A proline in a loop flanked by arginines marked the binding site on this target, a bacterial ferrous iron transporter FeoA-like domain-containing protein. The binder was a 73-residue minibinder. All structures and outcomes here were predicted by computation, and none came from an assay.

Target sequence: MTSLDRVEENGRARVVDIQGGWGIRGRLGQMGIHPGDLLTVRRCGALRGPILIEVHGFQVALGRGIARRILVEGVK

Starting binder: MTEEDRALDRLLDELAENSVGPSGIPYYLVFGPEDREIARRFSRHIRQRLRRTKDPKARRLYRSLLAMLEAQQ

In silico complex, binder last:
Amino acid sequence: MTSLDRVEENGRARVVDIQGGWGIRGRLGQMGIHPGDLLTVRRCGALRGPILIEVHGFQVALGRGIARRILVEGVK
Amino acid sequence: MTEEDRALDRLLDELAENSVGPSGIPYYLVFGPEDREIARRFSRHIRQRLRRTKDPKARRLYRSLLAMLEAQQ
Repeated sequence: MTSLDRVEENGRARVVDIQGGWGIRGRLGQMGIHPGDLLTVRRCGALRGPILIEVHGFQVALGRGIARRILVEGVK
Repeated sequence: MTEEDRALDRLLDELAENSVGPSGIPYYLVFGPEDREIARRFSRHIRQRLRRTKDPKARRLYRSLLAMLEAQQ
């Protein structure tokens, strides 16, 4: 288990938990990001830059502060 | 051009390829309070990119991203 900001480009990961209050969970939930959901990291290049993920057929650019709160596990 | 700038360009190219083309794949941004510096750098980079971009659809994407970033700050 790791945080989403540590997943490599093109890595697939399943959400295990989201750390934070109801506000952050609500925002991510509106985009279909809940425990159990599958994410693909499309672009993560720069050290402190945003992370582009794909989820449910759409794209989300996340700040690394947000990504750090999304705990995931790798998918084979 | 820095490696950070190249990484941001690759991210913007990916967004444009998927969102501006026939597929019209939706895109969203989620930046939190800890992401203020990242958001500022991203906004600055998008503005620089916008100056060099003539394609109306790509320009609309970039303006939309800037508006989203501003609303979250």

That proline, target Pro50, was surrounded by the binder's Leu8, Leu11, Phe31, Ile38 and Phe42. The binder's first helix lay across target Arg43 and Leu52, while binder residues 26 to 30 paired, backbone to backbone, with the target from Gln59 to Gly63. In the following binder loop, Glu34 met target Arg69, and Asp35 hydrogen-bonded to the backbone of target Arg64 and Gly65.

## Variant 1: two helix glutamates

Glu4Asp + Glu14Arg gave a large predicted loss against the starting design. Binder Glu14 had formed salt bridges with target Arg42 and Arg43. Arginine still reached target Leu52 but put a positive charge beside Arg42, probably turning attraction into repulsion. The shorter binder Asp4 also drew back from target Ala46.

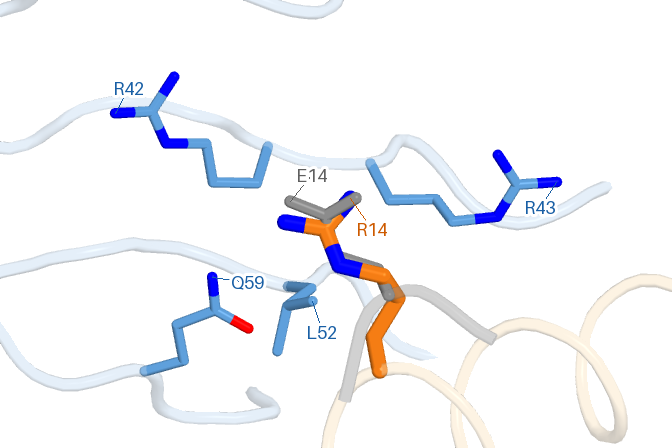
Glu14Arg near target Arg42, Arg43, Leu52 and Gln59, with the old side chain gray, the new one orange and target residues blue. The close-ups each come from a single predicted structure, whose polar contacts are dashed; the discussion ignores those that don't recur across predictions.

## Variant 2: helix, strand and loop

With Arg10Glu + Glu14Thr + Leu29Thr + Asp35Asn, predicted binding was far weaker, and the binder could not be placed reliably. The swaps removed the charge that binder Glu14 had offered target Arg42 and Arg43, and shortened the side chain against target Ala61. They also neutralized binder Asp35, whose carboxylate suited backbone amides. Any of these could have contributed.

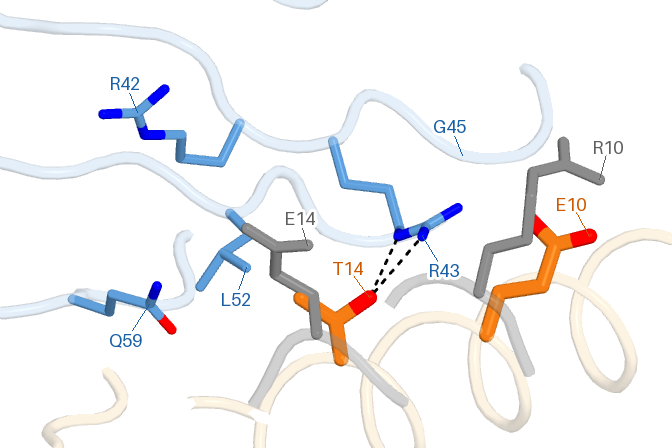
Glu14Thr and Arg10Glu beside target Arg42, Arg43, Gly45, Leu52 and Gln59.

## Variant 3: a shorter acid and a ring

Glu14Asp + Ile25Phe was far inferior by the score. One methylene shorter, binder Asp14 kept the salt bridge to target Arg43 but not to Arg42. Binder Ile25 had rested on target Phe58, whereas phenylalanine only grazed target Gly57. Next door, binder Pro26 lost its backbone hydrogen bond to target Gln59, suggesting that the strand pairing had frayed.

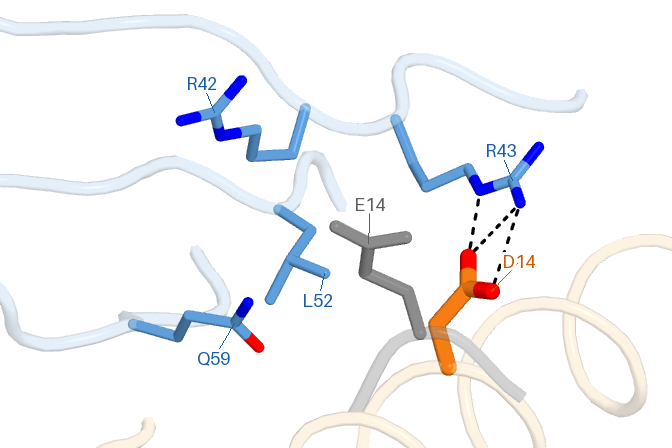
Glu14Asp with target Arg42, Arg43, Leu52 and Gln59.

## Variant 4: around the start of the strand

A large predicted loss followed Glu4Asn + Arg10Glu + Pro26Ala + Tyr28Trp. The strand's backbone bonds survived, but binder Trp28 lay against target Met31 and Val60, where tyrosine had touched Met31 and Phe58. Binder Ile25 also left target Phe58. Uncovering that ring, or losing proline's rigidity, may have outweighed a new hydrogen bond from binder Asn4 to the backbone of target Leu47.

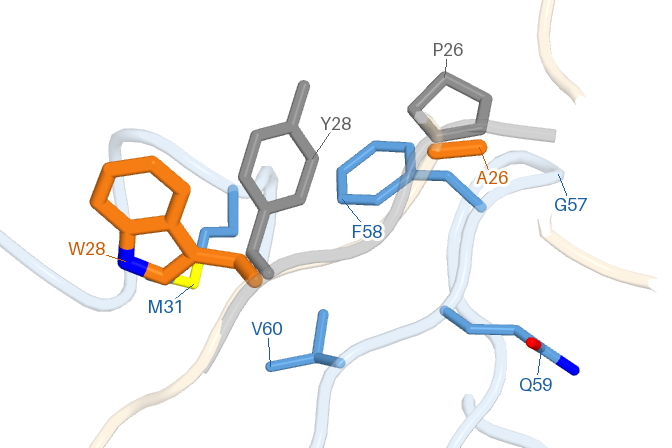
Tyr28Trp and Pro26Ala against target Met31, Phe58, Gln59 and Val60.

## Variant 5: four aliphatic positions

Leu11Ile + Leu15Tyr + Leu29Val + Val30Ala left predicted binding essentially unchanged, and the starting design remained the running best. Binder Tyr15 added a hydrogen bond to the backbone of target Ala61, and binder Glu4 gained a salt bridge to target Arg48. Meanwhile binder Ile11 lost target Arg43, and binder Ala30 traded target Leu62 and Ile66 for Met31. Gains and losses may have cancelled.

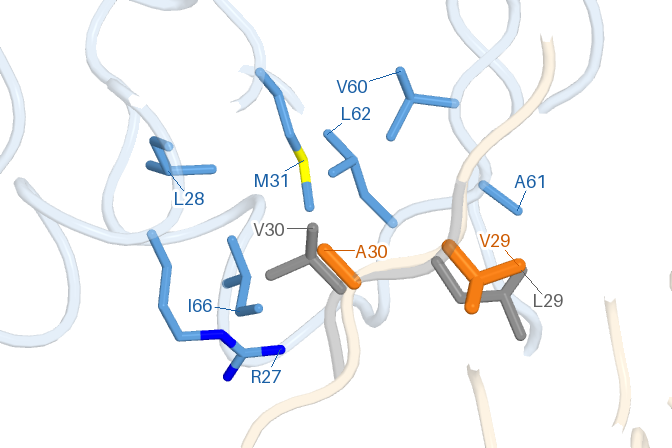
Val30Ala and Leu29Val among target Met31, Ala61, Leu62 and Ile66.

## Variant 6: along the helix face

Ala7Lys + Leu11Met + Asn18Thr + Glu34Leu proved far inferior by the score, with no dependable model of the complex. Binder Asn18 had hydrogen-bonded to target Gln59, and binder Glu34 had paired with target Arg69, which leucine could not do. Lysine also added positive charge near the target's arginines, a plausible further cost.

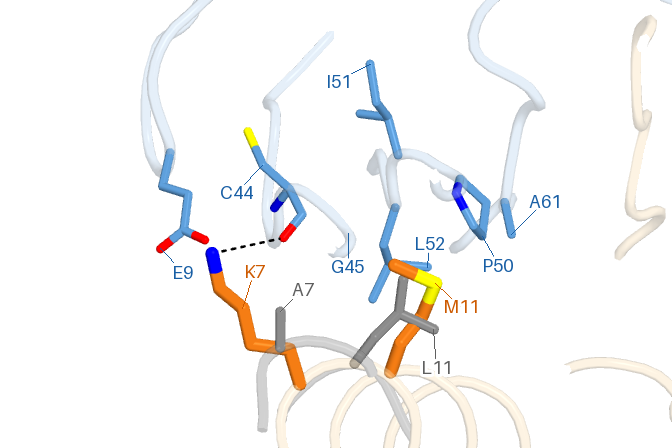
Leu11Met and Ala7Lys with target Gly45, Pro50, Ile51, Leu52 and Ala61.

## Variant 7: three larger hydrophobes

Predicted binding was much weaker for Ala7Phe + Asp35Leu + Gln72Trp, and the binder's position was uncertain. Binder Ala7 had sat against target Gly45 and Ala46, perhaps with little room for a ring. Leucine could not reproduce the side-chain hydrogen bonds of binder Asp35, and tryptophan replaced the glutamine that had bonded to target Arg27.

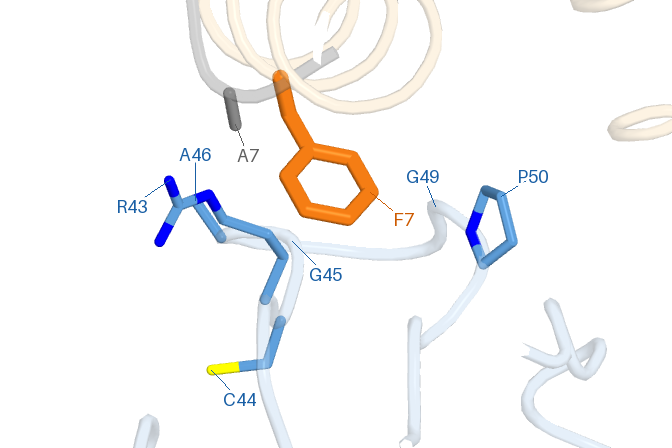
Ala7Phe beside target Arg43, Gly45, Ala46 and Pro50.

## Variant 8: two tyrosines and an arginine

Arg10Ala + Tyr27Val + Tyr28Phe brought a predicted gain and became the running best. Binder Phe28 kept tyrosine's contacts with target Met31 and Phe58, so the hydroxyl seemed dispensable, while binder positions 10 and 27 stayed marginal. Binder Glu4 shifted from target Ala46 to a salt bridge with Arg48. Removing a positive charge near target Arg43 may have helped, but the contacts did not single out a cause.

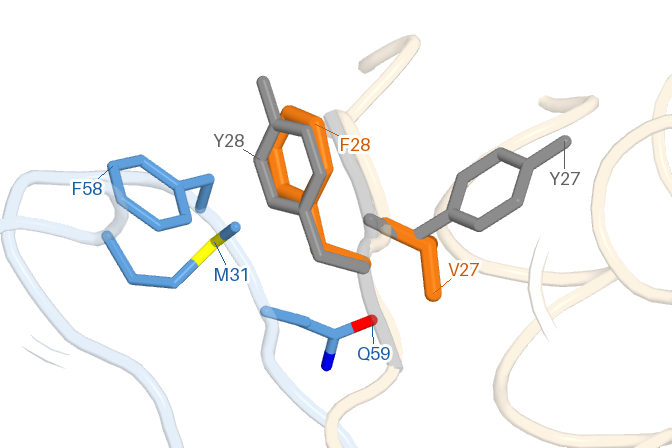
Tyr28Phe and Tyr27Val with target Met31, Phe58 and Gln59.

## Variant 9: aromatics around the proline loop

Glu4Phe + Leu11Phe + Phe31Tyr + Glu34Ala was far inferior to the new running best by the score. Both new phenylalanines touched more of the target, with binder Phe11 adding target Ile51 and Ala61. However, binder position 4 gave up its salt bridge to target Arg48, and position 34 those to target Arg68 and Arg69. The extra packing apparently did not compensate.

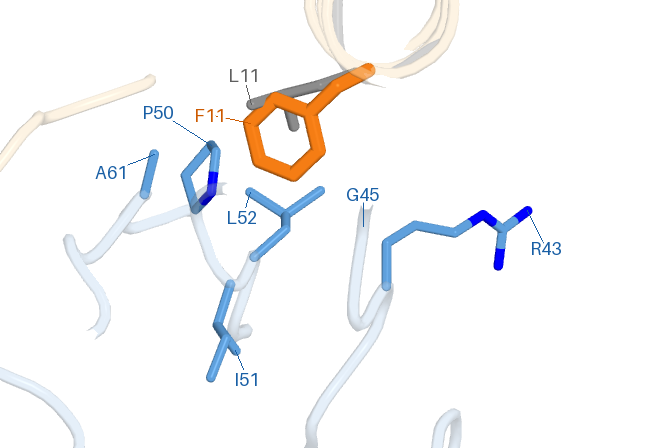
Leu11Phe among target Arg43, Pro50, Ile51, Leu52 and Ala61.

## Variant 10: into the second helix

Ala10Phe + Gly32Met + Asp35Ala + Ile38Phe produced a large predicted loss and no trustworthy bound arrangement. Alanine removed the binder carboxylate that had held the backbone of target Arg64 and Gly65. A ring in place of binder Ile38 may have crowded target Gly49 and Pro50, and replacing glycine may have strained the binder's loop.

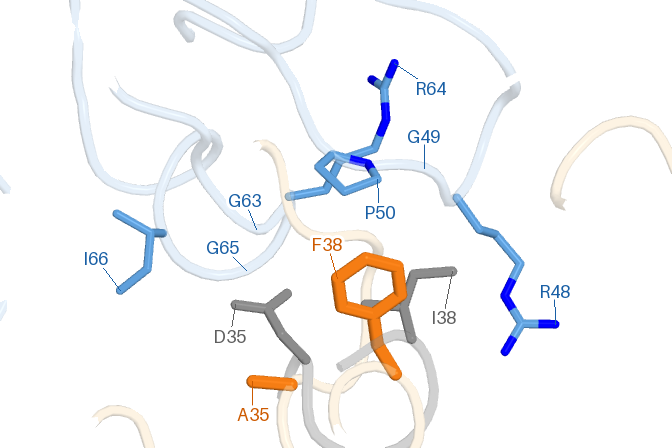
Asp35Ala and Ile38Phe, laid onto the earlier design's pose, near target Gly49, Pro50, Gly63, Arg64 and Gly65.

## Variant 11: side chains along the strand

For Ile25Leu + Leu29Phe + Val30Ile, predicted binding was far weaker. Binder Ile30 kept its backbone bonds and reached further, to target Arg27, Leu28 and Val60, while binder Phe29 still met target Ala61. But binder Leu25 lost target Phe58, and binder Leu11 lost target Arg43. These modest changes did not clearly explain so large a drop.

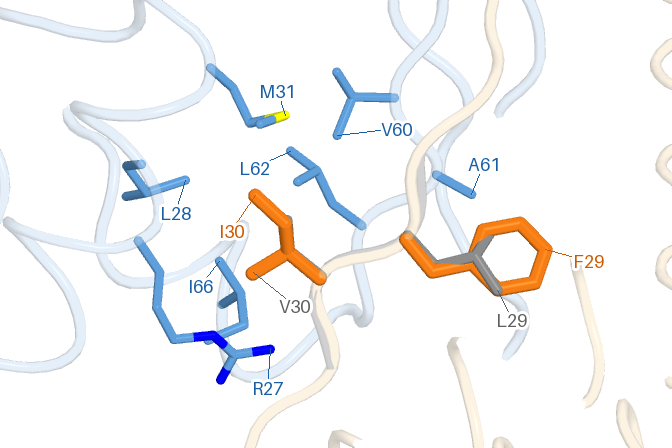
Val30Ile and Leu29Phe with target Arg27, Leu28, Val60, Ala61, Leu62 and Ile66.

## Variant 12: the helix tip and the loop

Glu3Gln + Glu4Ile + Phe31His + Asp35Tyr came out far inferior by the score, and its placement on the target was unresolved. Histidine put a more polar ring where binder Phe31 had covered target Pro50 and Gly63. Tyrosine probably fitted poorly where the small binder Asp35 had met the target backbone, and isoleucine could not form a salt bridge with target Arg48.

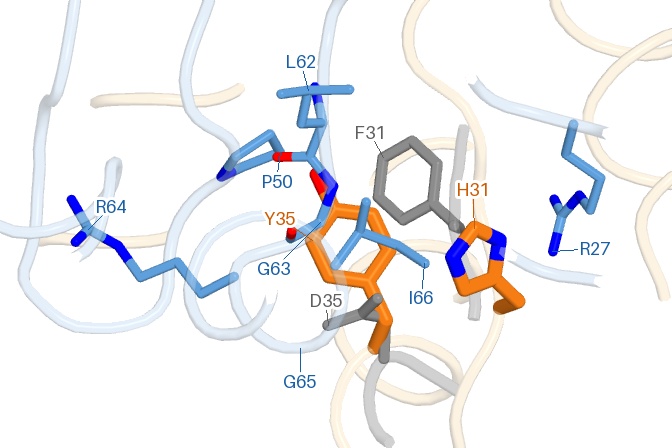
Phe31His and Asp35Tyr, superimposed on the earlier design's pose, with target Pro50, Gly63, Arg64 and Gly65.

## Variant 13: two conservative loop swaps

Phe31Tyr + Glu34Asp led to a large predicted loss. Binder Tyr31 made the same contacts as phenylalanine, while the shorter binder Asp34 held target Arg69 but no longer Arg68. Binder Ala7 and Ile38 also slipped off target Ala46 and Gly49, respectively. Either the acid's reduced reach or the cost of accommodating a hydroxyl could have been responsible.

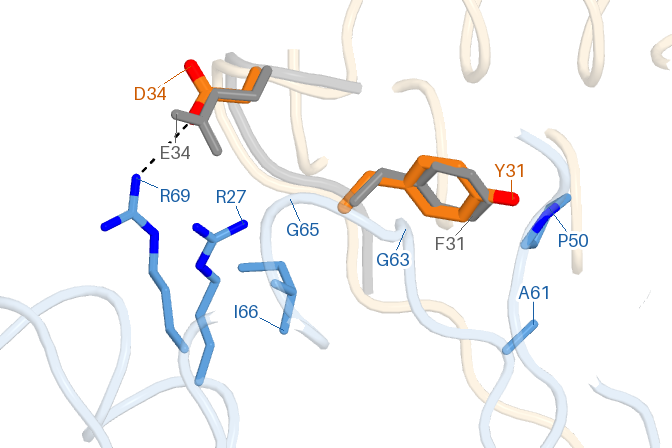
Phe31Tyr and Glu34Asp near target Arg27, Pro50, Gly63 and Arg69.

## Variant 14: moving a negative charge

Ala7Asp + Glu14Gln was superior by the score, and both swaps joined the running best. Alanine had simply touched target Ala46. Binder Asp7 also hydrogen-bonded to that residue's backbone, contacted target Gly45 and formed a salt bridge with target Arg43. Binder Gln14 gave up its bridge to Arg43 but stayed on target Leu52. In effect the charge moved two helical turns, to where it could apparently serve both an arginine and the backbone.

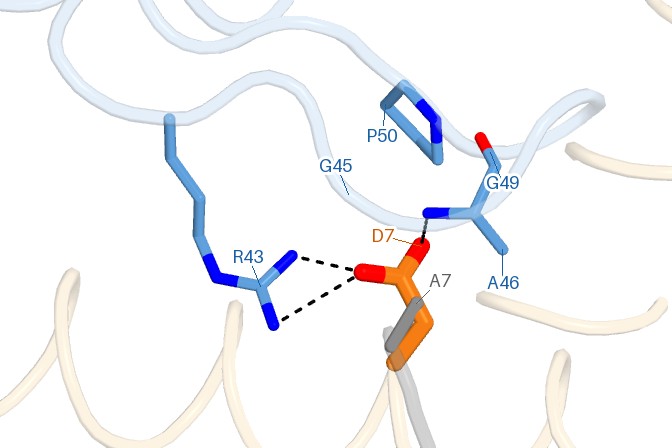
Ala7Asp beside target Arg43, Gly45, Ala46, Gly49 and Pro50.

## Variant 15: redistributing bulk

Leu11Phe + Phe31Met + Ile38Ala made predicted binding weaker. Binder Phe11 again reached target Ile51 and Ala61, and binder Gln14 and Ser19 gained hydrogen bonds. Yet binder Met31 and Ala38 lacked their predecessors' contact with target Pro50, and binder Leu8 lost it too. Opening the hydrophobic cluster around the proline was the likeliest cost.

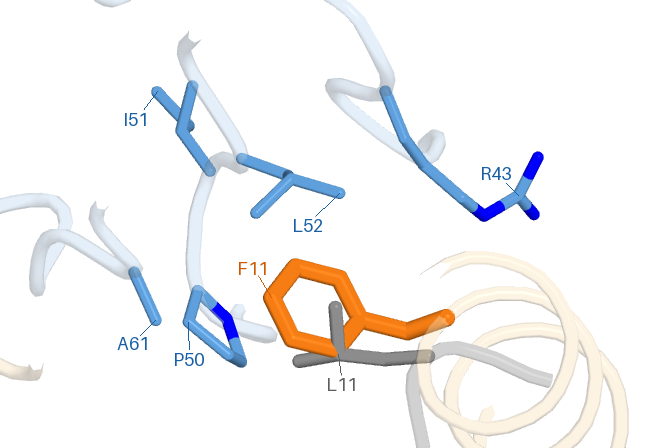
Leu11Phe with target Arg43, Pro50, Ile51, Leu52 and Ala61.

## Variant 16: aliphatic swaps in the first helix

Predicted binding was stronger with Glu4Leu + Leu12Ile + Leu15Ile + Ser19Ala, and all four were kept. Binder Glu4 had by now only brushed target Arg48, whereas leucine lay against it, plausibly along its aliphatic stem. Binder Ile12 made no lasting target contact, Ile15 eased away from target Leu52, and Ala19 just reached target Gln59. Elsewhere, binder Leu11 and Gln14 settled onto target Arg43, and binder Ile25 gained a backbone hydrogen bond to target Gln59. The binder may have reseated slightly, though no single swap could be credited.

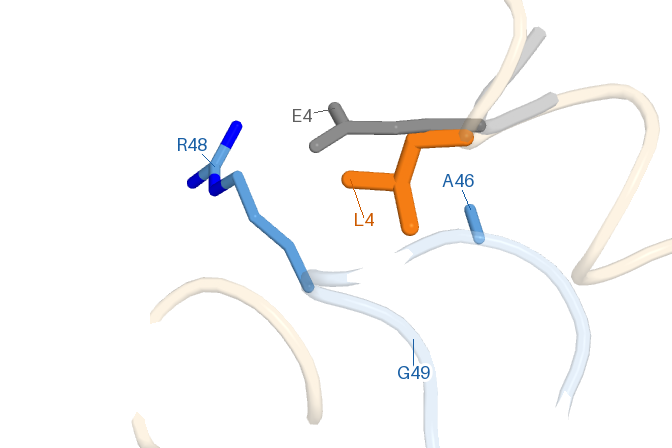
Glu4Leu near target Ala46, Arg48 and Gly49.

## The resulting design

Variant 16 was the overall best, far superior to the start by the score. It carried Glu4Leu + Ala7Asp + Arg10Ala + Leu12Ile + Glu14Gln + Leu15Ile + Ser19Ala + Tyr27Val + Tyr28Phe.

Final binder: MTELDRDLDALIDQIAENAVGPSGIPVFLVFGPEDREIARRFSRHIRQRLRRTKDPKARRLYRSLLAMLEAQQ

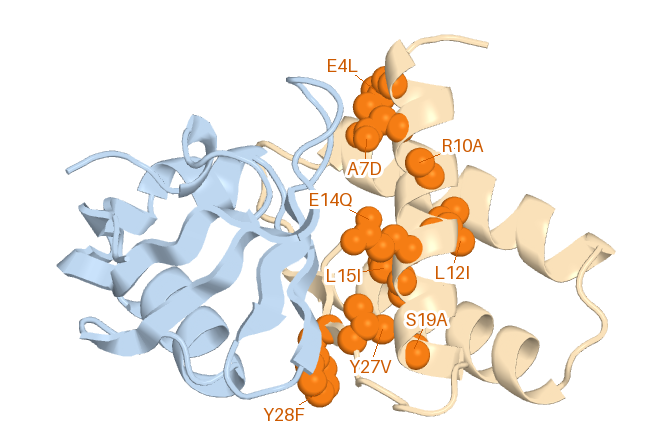
The whole final complex, with the target pale blue, the binder pale orange and side chains that differ from the start as orange spheres.

## What this target wanted

The predictions favored a binder whose backbone at positions 26, 28 and 30 paired with target Gln59, Ala61 and Gly63, with binder Ile25, Pro26 and Phe28 covering target Phe58. They also favored enclosing target Pro50 with the binder's hydrophobic Leu8, Leu11, Phe31 and Ile38. More bulk was no sure route to a gain, since variants with Phe11 or Ile30 added contacts yet had weaker predicted binding.

Around that core, the predictions favored well-placed acids: binder Asp7 at target Arg43, Glu34 at target Arg68 and Arg69, and Asp35 against the backbone of target Arg64 and Gly65. With Asp7 present, binder position 14 could be a neutral glutamine, and position 4 a leucine against target Arg48.

The predictions argued against adding positive charge opposite the target's arginines, uncovering target Pro50 or Phe58, and replacing binder Phe31, Glu34 or Asp35. Those three were only ever changed alongside other residues, but every such variant showed a predicted loss, and none lacking Asp35 could be placed reliably on the target.